# Side-chain replacements in a minibinder for reactive intermediate/imine deaminase

The starting design was a helical minibinder of 91 residues, modelled with its first two helices lying against the target, reactive intermediate/imine deaminase.

Target sequence: MGREVVRTSGAPQAVGPYSQGVKAGGWLFLSGQIPLHPGTGELVGDSIEEQTERVLENVKALLAAAGMSLEDVVQCTVYMTDLSEFGSMNQVYARYFPQDPPARVTVGVASLPKGAKIEISLVAFHS

Starting binder: SPKFALLGMAEDILEKIEKGGEPSFIRRMIRVLIKNIRSDRPRFEKEDTELSKEILKVADKIIDKFEKGNETDLSEELMELIEKLKELLKQ

The predicted pose of the binder on its target:
């Protein structure tokens, strides 16, 4: 029952000493996803709405590479540089988790890589 | 755009099939692809282009074959989906 690195071209490449995801014993742990274009690695979108959507699409691709979907997510950690945008972030987020959403924490941070407004990391489980 | 995620999913599945990956895991990956296609269908329908319609037709072939238990014979449909998604992403 070892650990397995998860990777996909459908999400941005790792650009440092980390894996896009790691799967162990039915659990999946994703690195923090920021709103980068999967092909170019460049930041996509100027608004919190556009960036949240890009992040969650990157998440969907990584889940799929592990044979999982958004329904399998049990916990999300959301990092934002401006919590006054929380309501706008939530409107997009709710479209991806319409029923029985995962546990969540949202925190404000001073900055995120590449000037992103949002980063999401998560844990998923599928037995 | 959701189209890039779907492209990656299709490419990952085709690679697993071509490398002789575990059939039960491949079936799970295809089930996830189908779930995402269904979730993204309204966006493709809203675009209402000839290419988007062609993509949905290929997606419907994939769904139909999978539901009929013919998922081990999906390589051609996956390649077609990949080609059309790549064409769409070049626009």
């Amino acid at each position: 029952m070892g650990r397995e690195v998860v990777r996909t071209s459908g999400a941005p490449q790792a650009v440092g000493p980390y894996s896009q995801g790691v799967k162990a014993g039915g659990w999946l742990f994703l690195s923090g996803q920021i709103p980068l274009h999967p092909g170019t690695g460049e930041l996509v979108g100027d608004s919190i709405e556009e960036q949240t959507e890009r992040v969650l699409e990157n998440v969907k691709a990584l889940l799929a590479a592990a044979g999982m979907s958004l329904e399998d997510v049990v916990q999300c950690t959301v990092y934002m540089t401006d919590l006054s945008e929380f309501g706008s972030m939530n409107q997009v987020y709710a479209r991806y988790f319409p029923q029985d959403p995962p546990a969540r924490v949202t925190v404000g941070v001073a900055s995120l890589p590449k000037g992103a407004k949002i980063e999401i990391s998560l844990v998923a489980f599928h037995s | 755009s959701p189209k890039f995620a779907l492209l990656g999913m299709a490419e990952d599945i085709l690679e697993k099939i071509e490398k002789g990956g575990e059939p039960s895991f491949i079936r799970r990956m295809i089930r996830v692809l189908i779930k995402n296609i269904r979730s993204d269908r309204p966006r493709f329908e809203k675009e209402d282009t000839e290419l988007s319609k062609e993509i949905l037709k290929v997606a419907d072939k994939i769904i139909d074959k999978f539901e009929k238990g013919n998922e081990t014979d999906l390589s051609e449909e996956l390649m077609e989906l990949i080609e059309k998604l790549k064409e769409l992403l070049k626009q």

Binder helix 1 ran from the target's His37 loop toward Thr8 and Ser9. Helix 2 covered the target stretch from Ala64 to Met68, flanked by salt bridges from binder Lys35 to target Glu71, Asp40 to Lys60, and Arg43 to Glu53 and Glu57. All structures and effects on binding described here were computed, and none was measured at the bench.

Each variant was compared with its parent, the best design up to that point.

## 1. Phe4 to Glu

In helix 1, binder Phe4 rested against target His37, Pro38 and Gly39. Replacing it with glutamate was predicted to impair binding severely. The variant could not be placed reliably, perhaps because a carboxylate is a poor partner for the rings of histidine and proline.

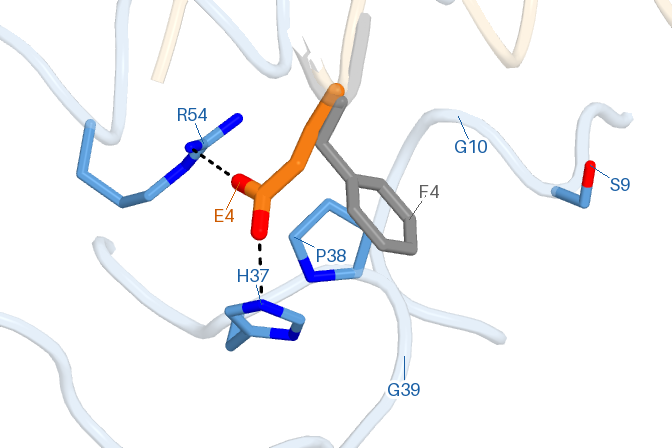
Binder Phe4 to Glu, with the old side chain in gray, the new one in orange, and target residues including His37, Pro38 and Gly39 in blue. Here and below, any dashes link polar atoms that lie close in one sampled model; some don't hold up in repeat predictions, and the text doesn't count them.

## 2. Arg28 to Met

Binder Arg28, in helix 2, lay against target His126 and hydrogen-bonded to it, close to the like charge of target Lys23. The calculation strongly disfavored methionine here and gave no dependable binding mode. Losing the hydrogen bond probably outweighed any relief from repulsion.

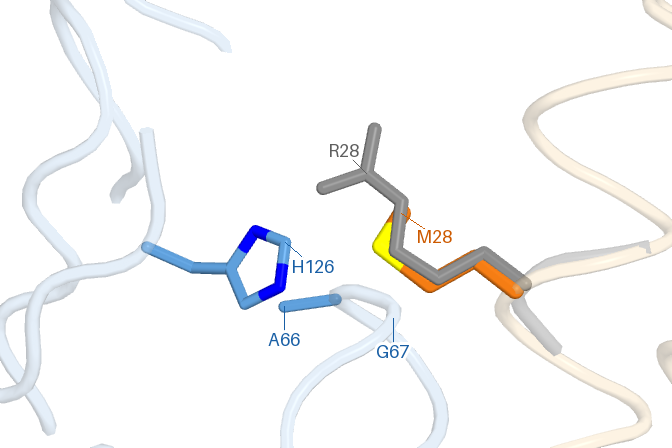
Binder Arg28 to Met, laid onto the parent's pose, with target Ala66, Gly67 and His126.

## 3. Phe25 to Glu

The ring of binder Phe25, in helix 2, covered target Ala66 and Gly67. Glutamate was heavily disfavored, and the binder's position became uncertain. These small target residues likely offer a flat surface with little to compensate a partly buried charge.

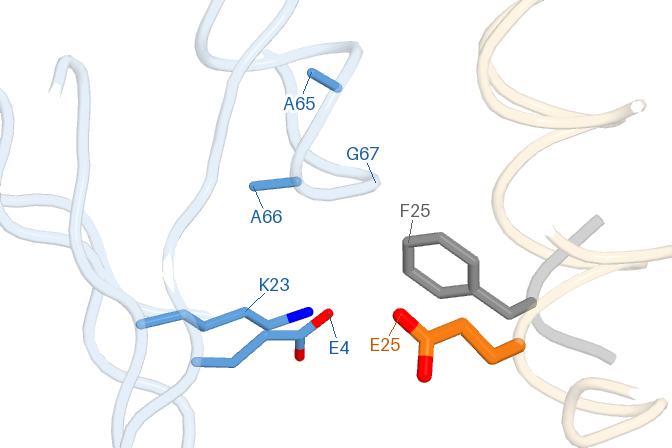
Binder Phe25 to Glu beside target Lys23, Ala66 and Gly67.

## 4. Asp12 to Gln

Binder Asp12 formed a hydrogen bond from helix 1 to target Thr8. With glutamine, predicted binding was greatly impaired. No convincing complex emerged, though a short carboxylate plausibly suits the threonine better than a longer, neutral amide.

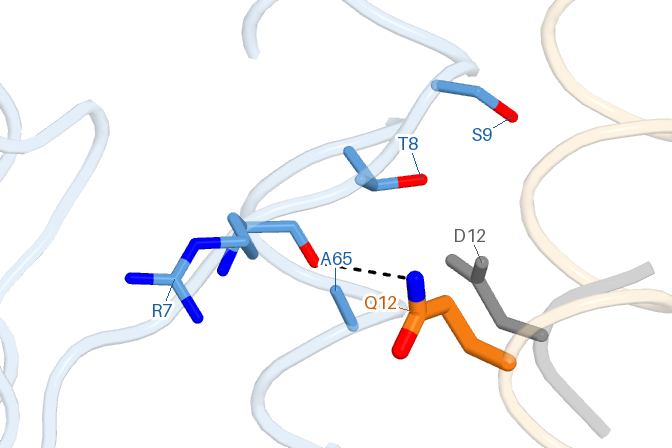
Binder Asp12 to Gln near target Arg7, Thr8 and Ser9.

## 5. Gly8 to His

Binder Gly8, in helix 1, only grazed target Thr8, Ser9 and Gly10. Histidine was strongly disfavored by the calculation. The docking was left unresolved, possibly because the target loop passed too close to admit a ring.

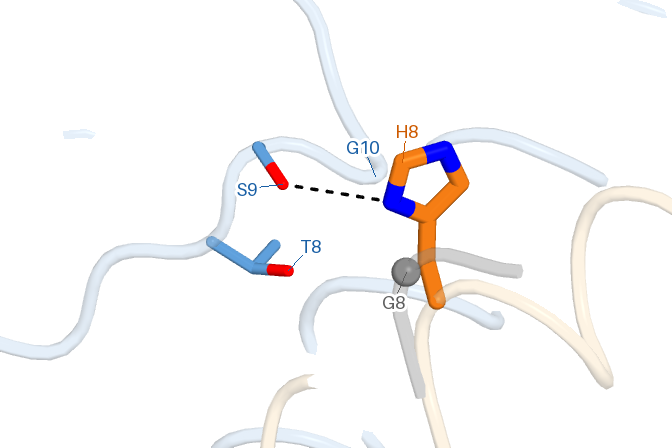
Binder Gly8 to His facing target Thr8, Ser9 and Gly10.

## 6. Leu89 to Val

Binder Leu89 sat in helix 4 without lasting contact with the target. Valine was predicted to improve binding, and this variant became the parent. Val89 did not engage the target either, so the contacts did not explain the gain.

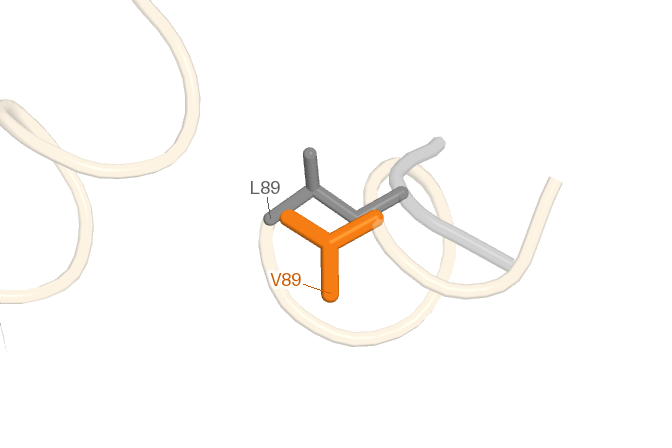
Binder Leu89 to Val, with no target residue near enough to draw.

## 7. Gly8 to Gln

Glutamine replaced binder Gly8, which skimmed the target loop from Thr8 to Gly10. The replacement was predicted to impair binding sharply. As with histidine, no trustworthy arrangement was found, suggesting that even a flexible side chain of this size needs too much room.

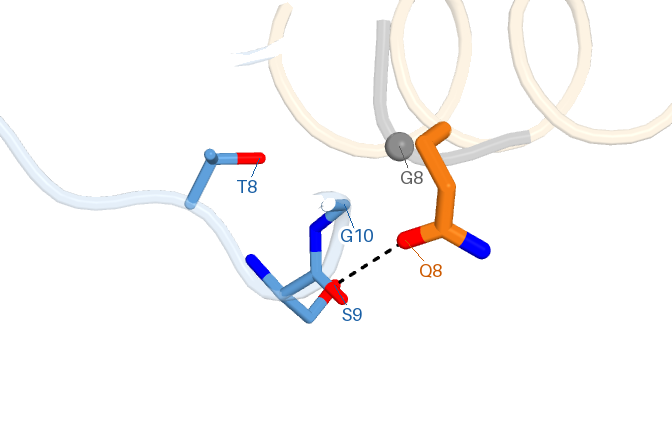
Binder Gly8 to Gln alongside target Thr8, Ser9 and Gly10.

## 8. Phe25 to Ile

Binder Phe25, lying over target Ala66 and Gly67, was exchanged for isoleucine. The calculation disfavored this by a wide margin and could not settle on a placement. Nonpolar character alone seemed insufficient without the reach and flat face of the ring.

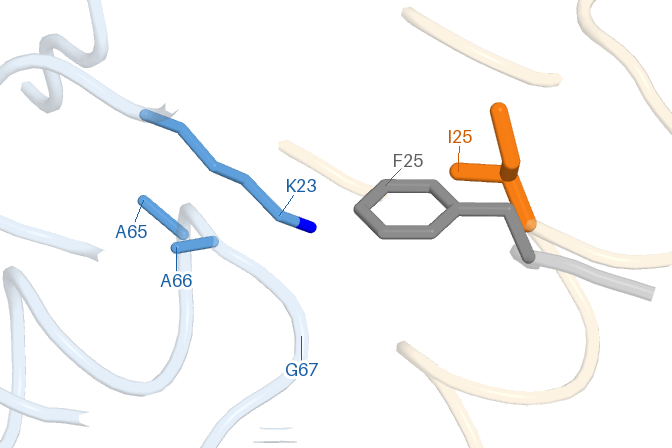
Binder Phe25 to Ile near target Ala65, Ala66 and Gly67.

## 9. Phe4 to Pro

Proline took the place of binder Phe4, which leaned on target His37 and Pro38. The calculation favored it, and it was carried forward with Val89. Pro4 kept those partners and also touched target Arg54. Its compact nonpolar ring may fit this patch well, and proline is generally well tolerated in the first turn of a helix.

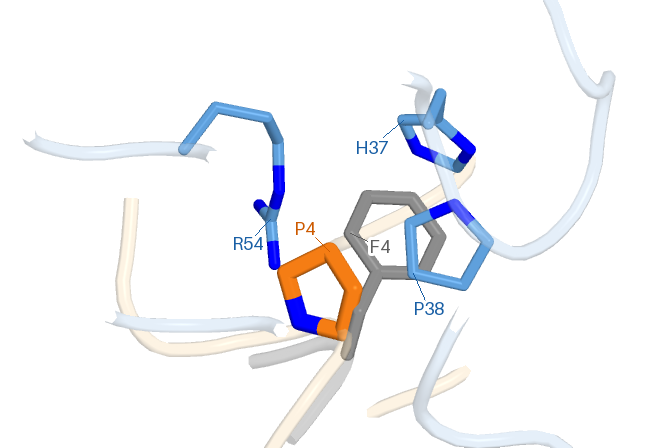
Binder Phe4 to Pro with target His37, Pro38 and Arg54.

## 10. Ala5 to Trp

Binder Ala5, in helix 1, sat against target Glu57. Tryptophan was predicted to impair binding badly. The variant had no well-defined position on the target, probably because the indole was too large for the gap between the helices.

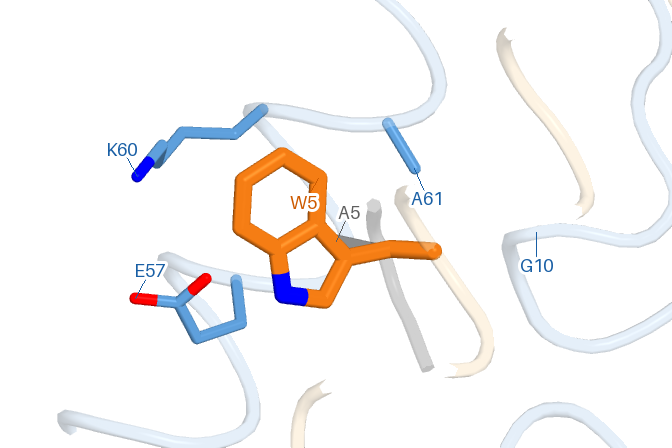
Binder Ala5 to Trp near target Glu57, Lys60 and Ala61.

## 11. Glu76 to Pro

Binder Glu76, in helix 4, had no consistent partner on the target. Proline was predicted to improve binding greatly, and it joined Pro4 and Val89 in the parent. Pro76 also stayed off the interface. Elsewhere, binder Asn36 came to rest on target Lys60, binder Arg43 drew near that lysine's like charge, and binder Arg28 stopped packing against target Gly67. Proline may have stiffened helix 4 and adjusted the bundle, but these small shifts did not clearly account for so large a gain.

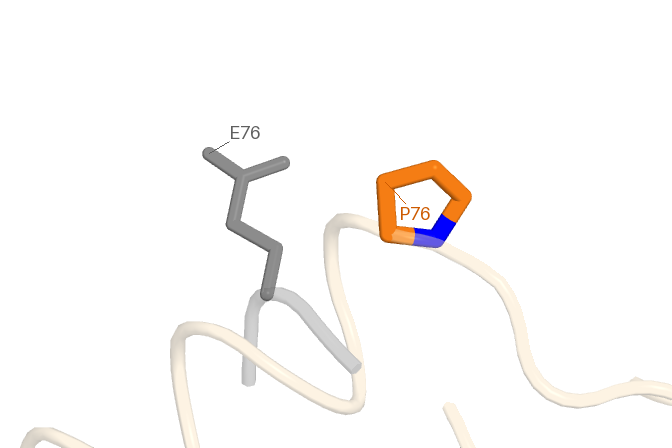
Binder Glu76 to Pro, with the old binder laid onto the new pose and no target residue close enough to show.

## 12. Val32 to Tyr

Binder Val32, in helix 2, nestled among target Ala64, Gly67 and Met68. Tyrosine was strongly disfavored. It touched target Gly67, Met68 and Ser69 but left Ala64. Binder Arg28 lost its hydrogen bond to target His126 while settling against Gly67, and binder Asn36 gained a hydrogen bond to target Lys60. The larger ring probably overfilled a shallow site and disturbed its neighbors.

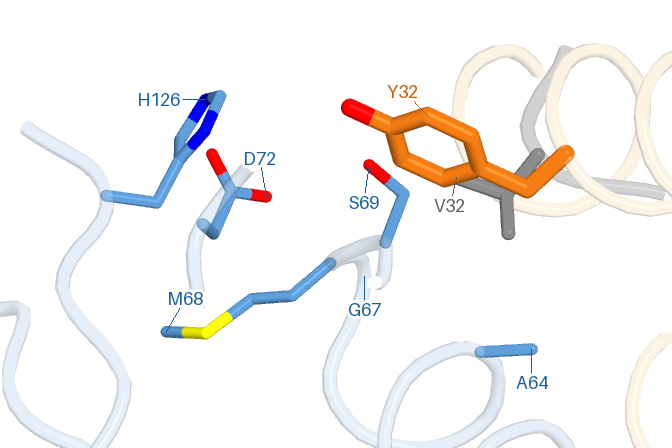
Binder Val32 to Tyr among target Ala64, Gly67, Met68, Ser69 and His126.

## 13. Asn36 to Asp

Binder Asn36, in helix 2, lay along target Lys60. A change to aspartate was predicted to impair binding. Asp36 still touched the lysine but formed no salt bridge, and binder Arg28 gained packing against target Gly67. With binder Asp40 already paired to that lysine, another acid one turn away may have mainly added repulsion.

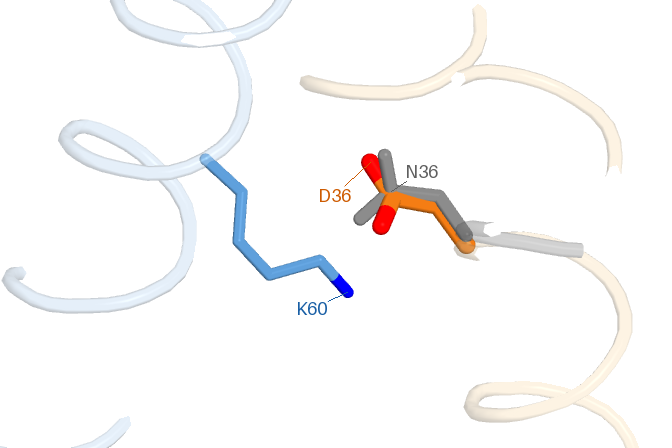
Binder Asn36 to Asp next to target Lys60.

## 14. Ala5 to Leu

In this parent, binder Ala5 lightly brushed target Gly10, Arg54, Glu57 and Ala61. The calculation heavily disfavored leucine. Leu5 reached target Lys60 and Ala61, but binder Ser1 lost its backbone hydrogen bond to target Arg54, Pro4 left target His37, and Met9 left target Lys60. As with tryptophan, extra bulk likely wedged helix 1 away, a cost that new contacts along helix 2 did not repay.

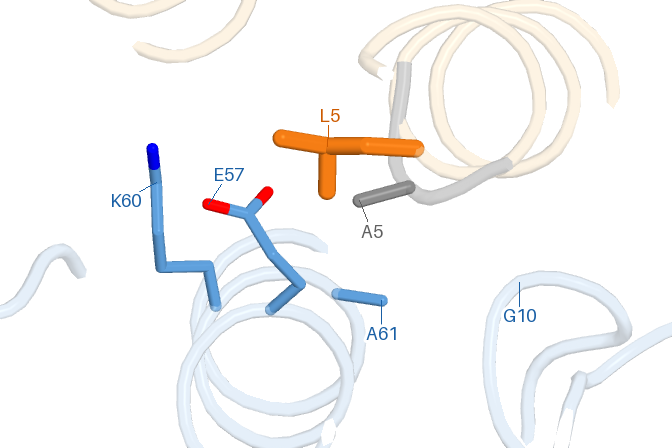
Binder Ala5 to Leu facing target Gly10, Glu57, Lys60 and Ala61.

## 15. Asp12 to Gln

Glutamine was introduced again at binder Asp12, which now both touched and hydrogen-bonded to target Thr8. Predicted binding was severely impaired. This time the new contacts could be read: Gln12 hydrogen-bonded to the backbone of target Arg7 and lay against Ala65. The longer side chain apparently overshot the threonine.

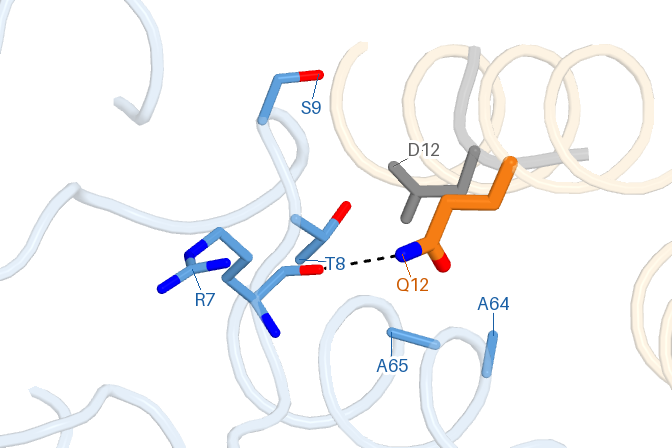
Binder Asp12 to Gln with target Arg7, Thr8 and Ala65.

## 16. Pro4 to Ile

Binder Pro4, seated on target His37 and Pro38, was changed to isoleucine. The calculation disfavored the variant. Ile4 retained those contacts and added target Arg54, and binder Arg43 gained a hydrogen bond to target Tyr96. However, binder Ser1 lost its backbone hydrogen bond to target Arg54, hinting that proline positioned the N-terminus better.

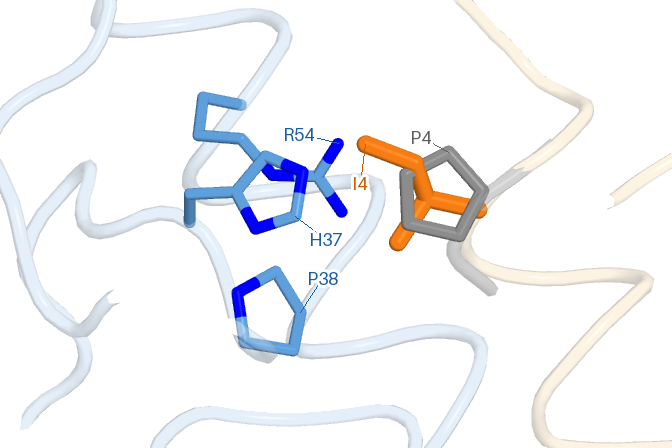
Binder Pro4 to Ile beside target His37, Pro38 and Arg54.

## 17. Asp64 to Glu

Binder Asp64, in helix 3, made no persistent contact with the target. Glutamate left predicted binding essentially unchanged, and the parent was retained. Glu64 also found no partner, so a conservative change outside the interface probably had little to alter.

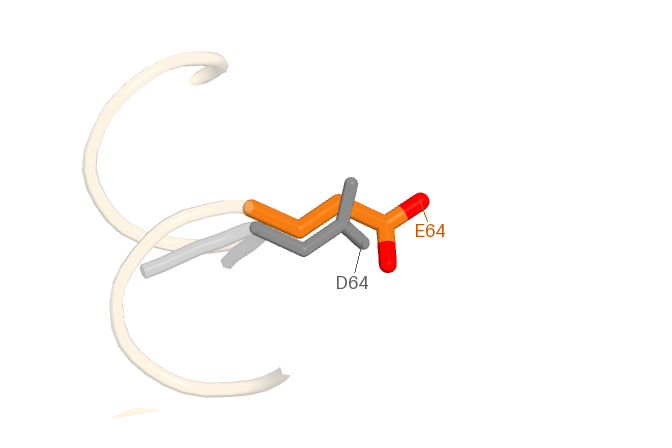
Binder Asp64 to Glu, with no target residue within drawing range.

## 18. Phe25 to Ile

Isoleucine was tried again for binder Phe25, the cover for target Ala66 and Gly67, now with Pro4 and Pro76 present. It was predicted to impair binding, though less drastically than before. Ile25 made no lasting target contact, and binder Arg28 lost its hydrogen bonds to target His126 and the Gly67 backbone, merely resting against that glycine. The aromatic ring may both reach the target and help orient the arginine.

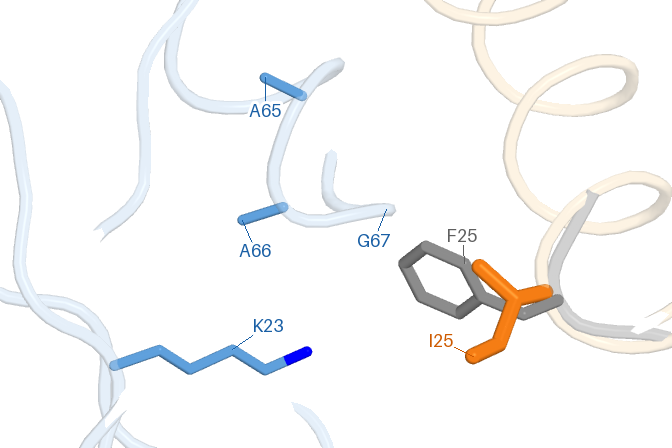
Binder Phe25 to Ile with target Lys23, Ala65, Ala66 and Gly67.

## The resulting design and the target's preferences

The best design overall was variant 11, which combined Phe4 to Pro, Glu76 to Pro and Leu89 to Val. The calculation strongly favored it over the start and modelled its interface with confidence.

Final binder: SPKPALLGMAEDILEKIEKGGEPSFIRRMIRVLIKNIRSDRPRFEKEDTELSKEILKVADKIIDKFEKGNETDLSPELMELIEKLKELVKQ

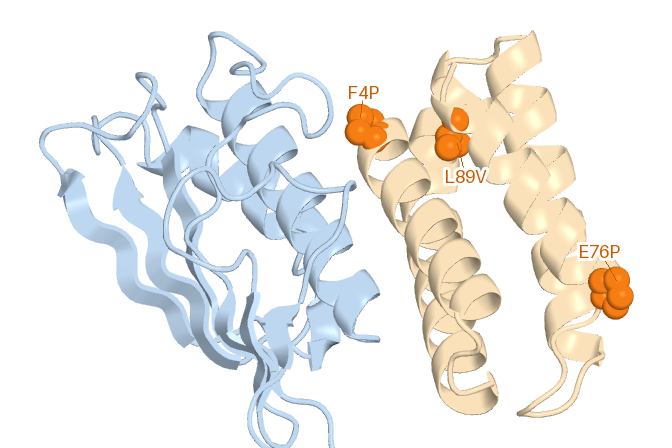
The whole final complex, with the target in pale blue, the binder in pale orange, and side chains that differ from the start as orange spheres.

On binder helix 1, the predictions favored proline at position 4 against target His37 and Pro38, very small residues at positions 5 and 8, and a short aspartate at 12 for target Thr8. On helix 2, they favored an aromatic ring at 25 over target Ala66 and Gly67, a hydrogen-bonding arginine at 28 for target His126, a compact valine at 32, and neutral asparagine at 36. Binder Met9, Glu11 and the salt bridges of Lys35, Asp40 and Arg43 also contributed contacts, but those positions were never varied. Away from the interface, Pro76 and Val89 were favored for reasons that remained unclear.

The predictions argued against adding bulk at binder positions 5, 8 and 32, placing acids at 4, 25 and 36, trading the ring at 25 for a branched side chain, and giving up the hydrogen bonds of Asp12 or Arg28.